The starting design was an 88-residue minibinder that lay against its target, a Knr4/Smi1-like domain-containing protein, with a sheet, a helix and a long loop.

Target sequence: MEQTKQQIERFLKKIAQKFPTTEAPTTMTDIHLRVSQFSGDLMAFNDEGEEITRCVVEEWIENNDNNFNENITALLRAEALNLKDVIDGLGIMKPYSLVLEDEEGENIAELYVADDDTIIAGDELLPGLEEDLDEFLKKLLP

Starting binder sequence: SSRGRVVRDLNGTVPRGAQLVGDLIFIRARIFATPEEAARIAAFIIRKAIKRAREVGYRLEILRIEVRRRKNGVSIYSLIFRLIKLEQ

In silico complex, binder last:
């Protein structure tokens, strides 16, 4: 388990090397993680499906645990929080997230959301949204 | 080494993922809604941006509108515009 945590932490730091910190990032992507229970690969992809980096987590090689997806989701969430400052510091325009996906690219879990300002709406626009957006756009385009 | 203006945080439900760099506007919004509702909110954001640009003497050229939909109900909109100065 400590070796696995160290392998995951090195992997997350390798992602950060690919997206060095910058003051005004314009890169727009989430970070998509995929795992192979056979090879033990932990892989990261951008929104375009391009591989960012990978590592092997030895504990995951041919791992037949019935709870594998639940266990790695909890572990990856914990390690993302442990390295919150590293992840928040990526040169990616916020908001962005780390997501766990299956081999087909379908969402298994959101692991971490950097600067989570998700707009939550029902069937109608929230009354305050227009005013907040007008103020925001005046600051963007004064 | 000058860059475009970086937008400061706004309180409330307005997305903070927008930047002006040179003549380019970048907007990234996470919207938790049905796909139809998310599209309406995104269209509203776009219309307001066009209106504001016009008020300050510009029209927007749309360079990119991308949407990524997740099963958990979140839609991610990534928008890029170019400011074009209005002529009489």
């Amino acid at each position: 388990m400590e070796q696995t945590k160290q392998q995951i932490e090195r992997f997350l730091k390798k992602i950060a090397q690919k997206f060095p910190t910058t003051e005004a990032p314009t890169t727009m992507t989430d970070i998509h993680l995929r795992v192979s229970q056979f090879s033990g690969d932990l892989m990261a992809f951008n929104d375009e499906g391009e591989e960012i980096t990978r590592c092997v987590v030895e504990e995951w090689i041919e791992n037949n645990d019935n709870n594998f997806n639940e266990n790695i989701t909890a572990l990856l969430r914990a390690e993302a929080l442990n390295l919150k400052d590293v992840i928040d510091g990526l040169g990616i325009m916020k908001p962005y997230s780390l997501v766990l996906e299956d081999e087909e690219g379908e969402n298994i879990a959101e692991l971490y959301v950097a600067d989570d300002d998700t707009i939550i709406a029902g069937d109608e626009l929230l009354p305050g949204l227009e005013e907040d957006l007008d103020e925001f756009l005046k600051k963007l385009l004064p | 080494s000058s860059r475009g203006r970086v937008v400061r945080d706004l309180n409330g439900t307005v997305p903070r993922g927008a930047q002006l760099v040179g003549d380019l506007i970048f907007i990234r919004a996470r919207i938790f809604a049905t796909p139809e509702e998310a599209a309406r909110i995104a269209a509203f954001i776009i219309r307001k941006a066009i209106k504001r640009a016009r008020e300050v003497g510009y029209r927007l050229e749309i360079l990119r509108i991308e949407v990524r939909r997740r099963k958990n109900g979140v839609s991610i909109y990534s928008l890029i515009f170019r400011l074009i100065k209005l002529e009489q």

The binder's second strand paired through Arg30 and Phe32 with the backbone of target Ile119 and Ala121. Binder Arg28, Arg30 and Arg70 formed salt bridges with an acidic patch comprising target Asp30, Asp47, Glu110 and Asp116, while the binder's helix covered target Leu133, Leu137 and Leu141. All structures, and all verdicts on whether binding rose, fell or held, were computed rather than measured. Each step made swaps in the parent, the best binder so far.

Step 1 combined Val7Ala, Phe32Gln, Glu37Leu and Arg68Ile. Val7 had no lasting contact, Phe32 rested on target Ile120, Glu37 sat near the like-charged target Asp123, and Arg68 grazed target His32 and Asp47. The variant was level by the score, and the parent stayed. Gln32 kept both backbone hydrogen bonds, suggesting that the pairing needed no aromatic ring. Leu37 removed the charge repulsion without a net benefit in this combination.

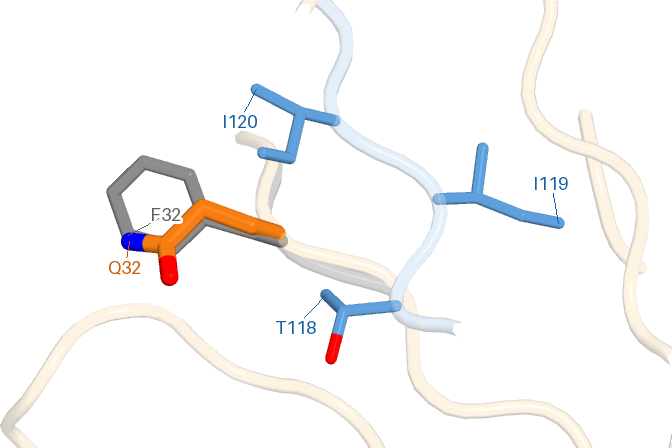
Phe32Gln beside target Thr118, Ile119 and Ile120, with the old side chain gray, the new one orange and target residues blue. Only one of the repeated predictions is pictured each time, with dashes for its possible hydrogen bonds; a bond that most other predictions lack is treated as absent in the text.

Step 2 made Gln19Ile and Phe26Thr, in strand residues that touched target Ala24 and target Thr26 and Met93, respectively. The result was a far poorer predicted binder. It could not be placed reliably, so neither swap could be singled out.

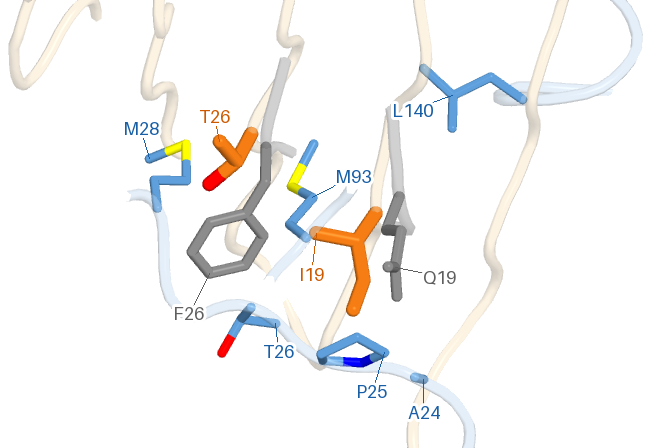
Gln19Ile and Phe26Thr, laid onto the parent's pose, near target Ala24, Thr26 and Met93.

Step 3, Arg70Ile, replaced a third-strand residue that bridged to target Asp30 and Glu110 and hydrogen-bonded to target Ser97. It was inferior by the score. The pose shifted, leaving Ile70 only a backbone hydrogen bond to target Asn107. The acidic patch probably needed the lost positive charge.

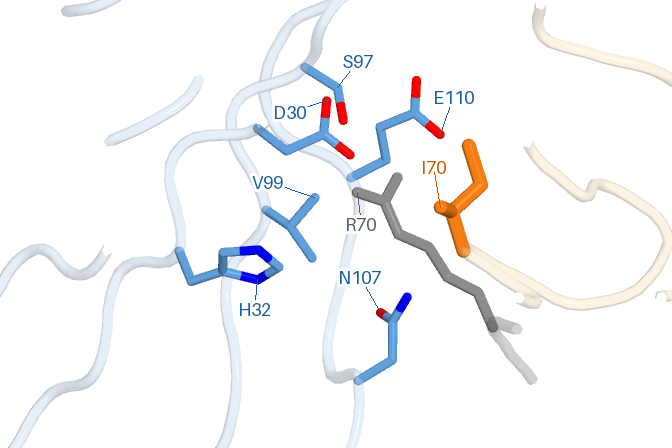
Arg70Ile with target Asp30, Ser97, Asn107 and Glu110.

Step 4 tried Phe44Leu in the helix, where the ring lay against target Glu130 and Leu133. This was a better predicted binder and became the parent. Leu44 kept both contacts and added target Leu129, which binder Ile41 now also reached. The smaller side chain may have let the helices fit more closely.

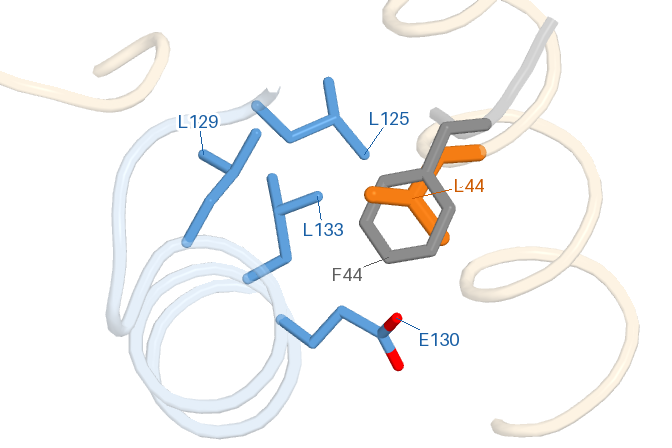
Phe44Leu with target Leu129, Glu130 and Leu133.

Step 5 was Ile31Thr, in a second-strand residue that leaned on target Ile119. It proved far inferior by the score. Thr31 hydrogen-bonded to that residue's backbone, but binder Ile41 lost its contact there and binder Phe32 lost its bond to target Ala121. A polar group apparently made a poor substitute for hydrophobic support beside the paired strand.

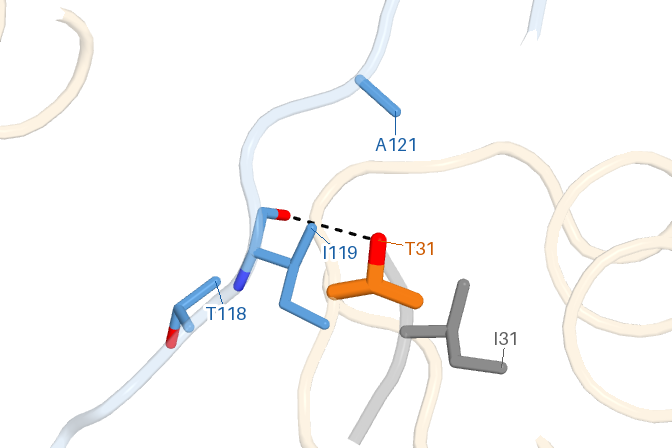
Ile31Thr with target Thr118, Ile119 and Ala121.

Step 6 brought Val14Leu, Phe26Leu, Ala53Leu and Arg70Phe. Val14 and Ala53 had only glancing contacts, Phe26 covered target Thr26, Met28 and Met93, and Arg70 held its salt bridges. The variant was a much poorer predicted binder, with no dependable placement. Losing Arg70's charge may have contributed, as in step 3.

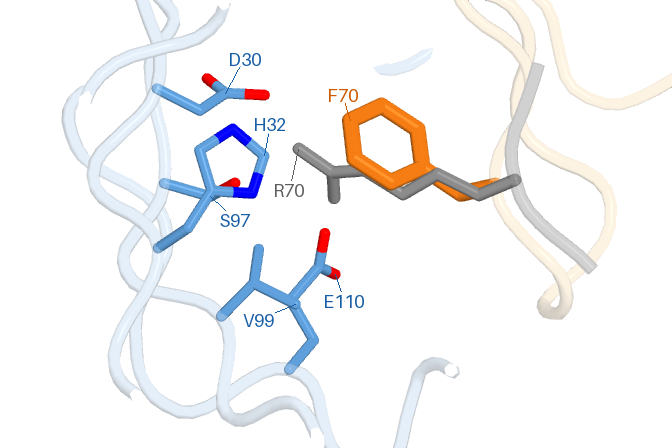
Arg70Phe, laid onto the parent's pose, near target Asp30, Ser97 and Glu110.

Step 7, Ala33Met, lengthened a loop residue touching target Ala121. The design was about equal by the score and was not kept. Met33 found no additional partner, and gains elsewhere perhaps offset the loss of binder Phe32's bond to target Ala121.

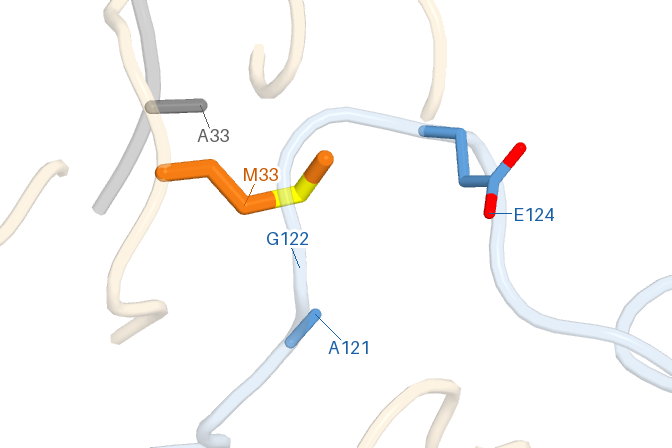
Ala33Met with target Ala121, Gly122 and Glu124.

Step 8 paired Arg8Ile, at a loop position without steady contact, with Phe26Lys, where the ring covered target Thr26, Met28 and Met93. The pair was superior by the score and was carried forward. Ile8 remained unengaged, while Lys26 lay along target Met28 and hydrogen-bonded to the backbone of target Thr26. Lysine's hydrocarbon stem and polar tip plausibly suited this mixed surface, though its effect was not isolated.

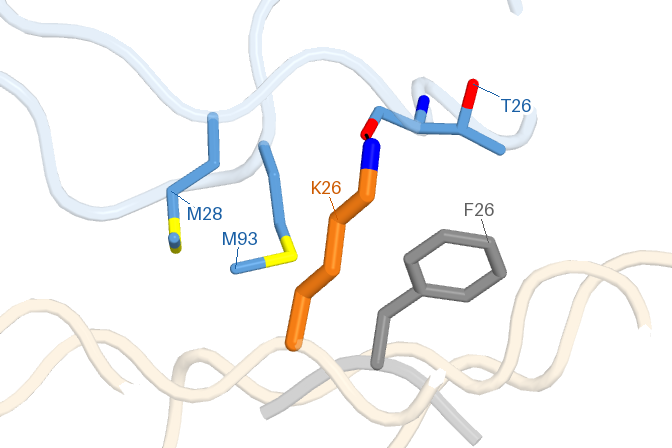
Phe26Lys with target Thr26, Met28 and Met93.

Step 9 made Ile25Met and Ala33Leu. Ile25, on the second strand, met target Leu141, and Ala33 just brushed target Ala121. This was a far poorer predicted binder, lacking a trustworthy pose. Since position 33 had tolerated methionine, suspicion leaned toward the loss of the strand-favoring isoleucine.

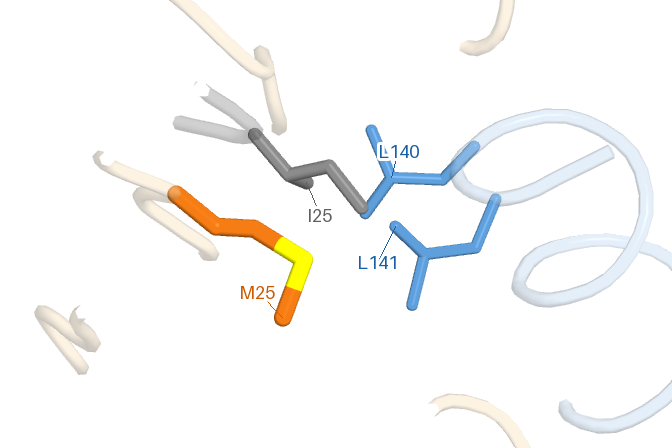
Ile25Met with target Leu140 and Leu141.

Step 10 changed the first strand with Ala18Val and Gln19Asn. Ala18 nestled against target Phe136 and Leu140, while Gln19 bonded to the backbone of target Pro25 and touched target Thr26 and Met93. The variant was far inferior by the score. The binder shifted and neither new residue held a contact. Valine may have been too bulky, or asparagine too short.

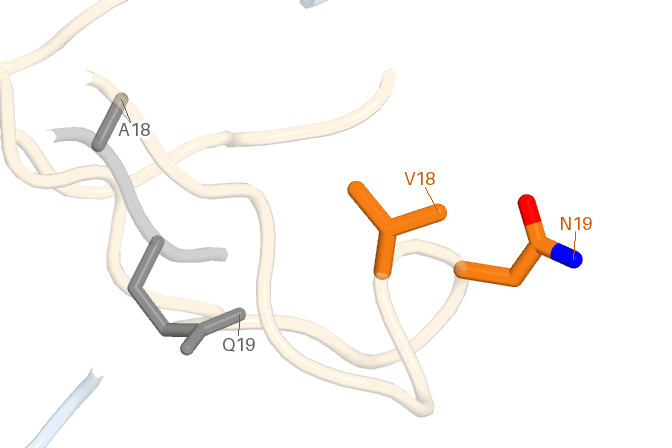
Gln19Asn and Ala18Val, with the old binder laid onto the new pose and no target residue close enough to draw.

Step 11 combined Arg16Gly, Val56Asn, Arg64Glu and Ile80Val. Arg16 and Arg64 formed salt bridges with target Asp115 and Glu48, respectively; Val56 skimmed target Leu141 and Pro142, and Ile80 contacted target Met28. The outcome was a poorer predicted binder. Asn56 gained a bond to the backbone of target Leu141, but both salt bridges vanished, which seemed the likeliest cost.

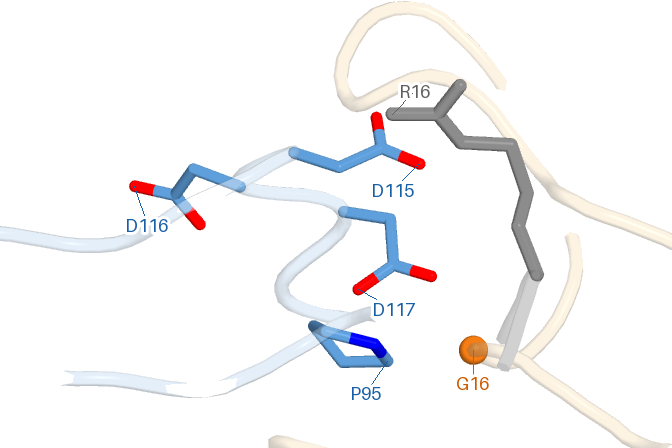
Arg16Gly with target Pro95, Asp115 and Asp117.

Step 12 made Leu10Gln and Arg30Ser. Leu10 had no regular partner, whereas Arg30 lay across target Pro95, Val113 and Thr118 and bridged to target Glu110 and Asp116. The design was greatly inferior by the score, and its placement was uncertain. Serine offered neither arginine's reach nor its charge, a likely explanation.

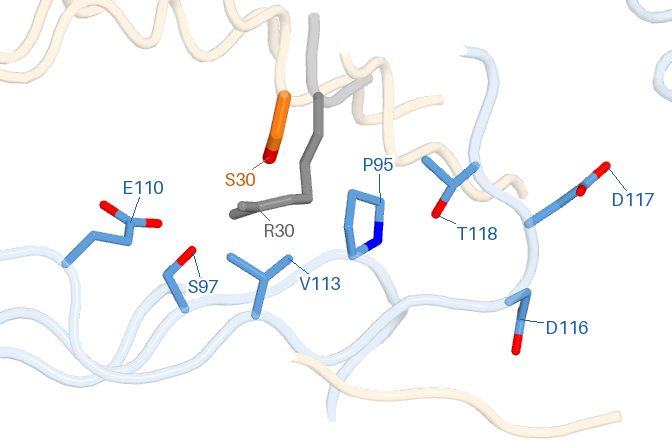
Arg30Ser with target Pro95, Glu110, Val113 and Asp116.

Step 13 tried Arg30Phe, Leu44Ile, Ala53Gly and Asn72Tyr. Arg30 held the same network, Leu44 met target Leu129, Glu130 and Leu133, Ala53 grazed target Leu141, and Asn72 hydrogen-bonded to target Glu110. This too was a much poorer predicted binder with no reliable pose. A ring could not replace Arg30's salt bridges, although isoleucine and glycine might also have weakened the helix.

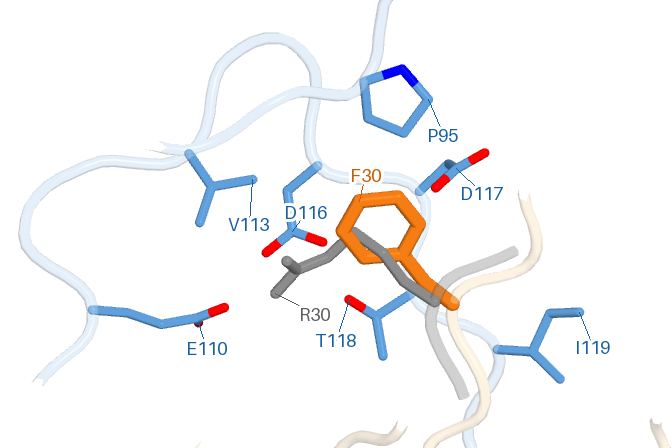
Arg30Phe, laid onto the parent's pose, near target Glu110, Val113 and Asp116.

Step 14 combined Leu10Gly, Gly12Arg, Asn72Ser and Ile80Val. The first two loop positions had no steady contact, Asn72 bonded to target Glu110, and Ile80 touched target Met28. The variant was superior by the score and became the parent. Gly10, Arg12 and Ser72 held no partners, and Val80 scarcely reached target Met28, so their contacts did not explain the gain. Elsewhere, binder Gly17 gained a backbone bond to target Asp117 and binder Ile27 met target Leu140.

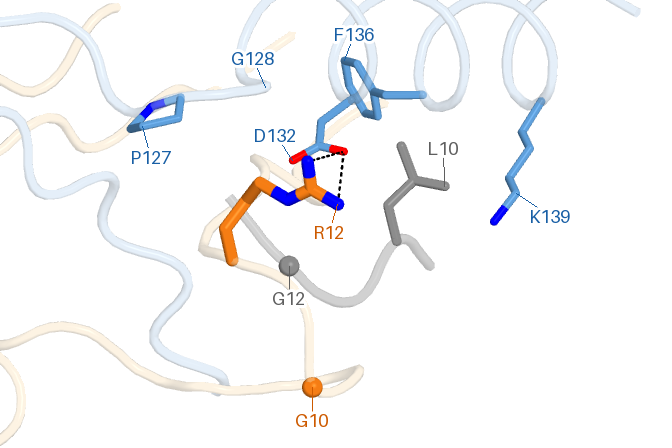
Gly12Arg and Leu10Gly near target Asp132, Phe136 and Lys139.

Step 15, Val74Met, altered a fourth-strand residue in slight contact with target Thr118. It gave a far poorer predicted binder that could not be positioned with confidence. So faint a contact explained little; methionine may have crowded the interface or supported the sheet less well.

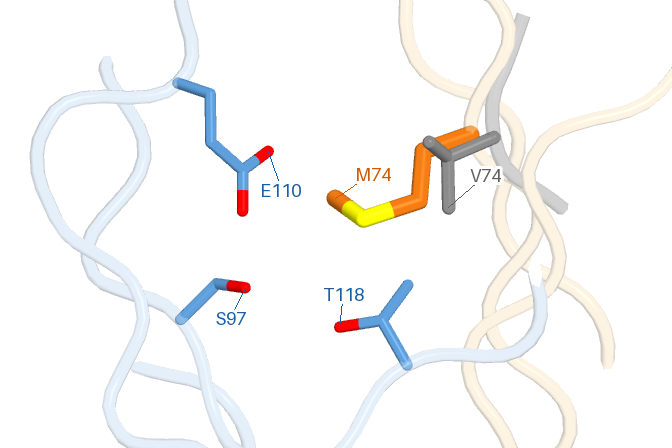
Val74Met with target Ser97, Glu110 and Thr118.

Step 16 made Asp9Ser and Asn11Glu at loop positions with no lasting target contact. The design was essentially unchanged by the score, and the parent stood. Neither new residue engaged the target, consistent with a tolerant stretch of loop.

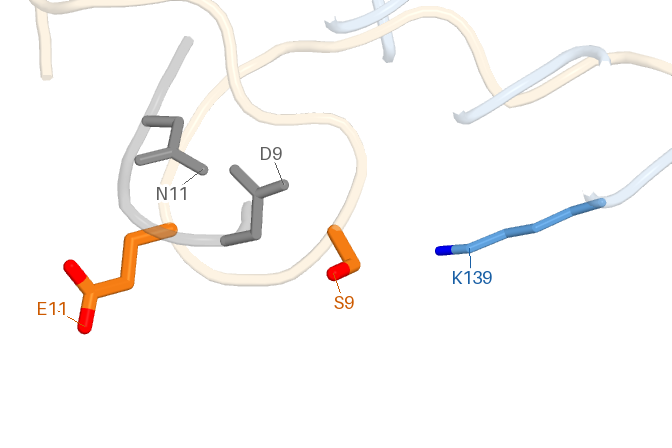
Asp9Ser and Asn11Glu near target Lys139.

Step 17 paired Lys26Phe with Ile76Thr. Lys26 bonded to the backbone of target Thr26 and touched target Met28 and Met93, while Ile76 brushed target Asp30 and Glu110. The variant was inferior by the score and was dropped. Phe26 covered the same residues without the hydrogen bond, and Thr76 lost contact. This agreed with step 8 in favoring lysine, though a second swap again clouded the inference.

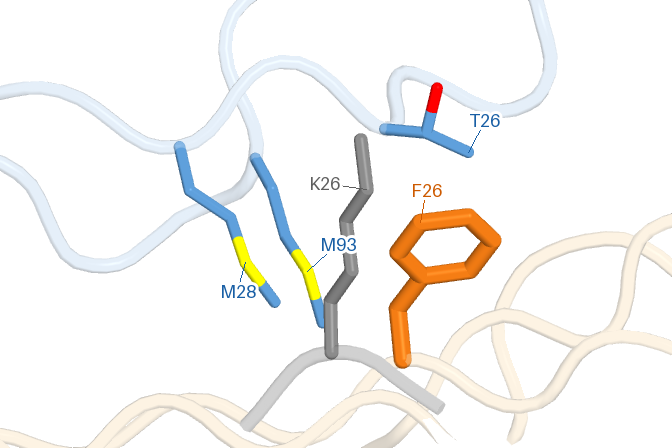
Lys26Phe with target Thr26, Met28 and Met93.

The best design was that of step 14, a far better predicted binder than the start, with a confidently modelled interface. It carried Arg8Ile, Leu10Gly, Gly12Arg, Phe26Lys, Phe44Leu, Asn72Ser and Ile80Val.

Final binder sequence: SSRGRVVIDGNRTVPRGAQLVGDLIKIRARIFATPEEAARIAALIIRKAIKRAREVGYRLEILRIEVRRRKSGVSIYSLVFRLIKLEQ

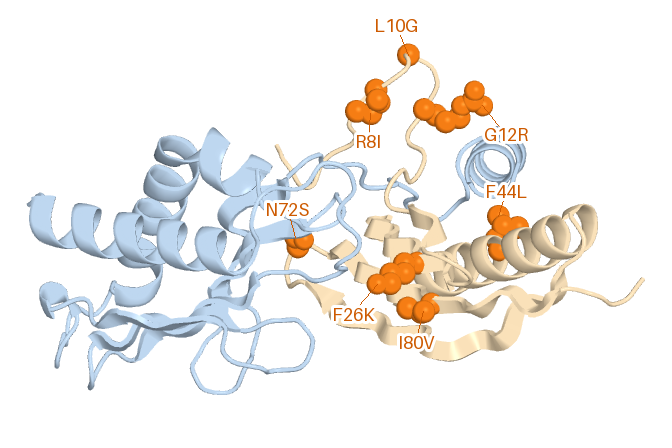
The final complex, with the target pale blue, the binder pale orange and side chains that differ from the start as orange spheres.

The predictions favored long, positive side chains facing this target's acidic residues: binder Arg30 and Arg70 most clearly, supported by Arg16, Arg28, Lys48 and Arg64. They favored backbone pairing from binder positions 30 and 32 to target Ile119 and Ala121, with hydrophobic Ile31 between. Against the target's nonpolar helical surface they favored compact binder residues, notably Leu44 and probably Ala18 and Ile25, while lysine appeared to suit binder position 26. The changes to avoid were removing interface arginines, making position 31 polar and putting methionine in place of Val74.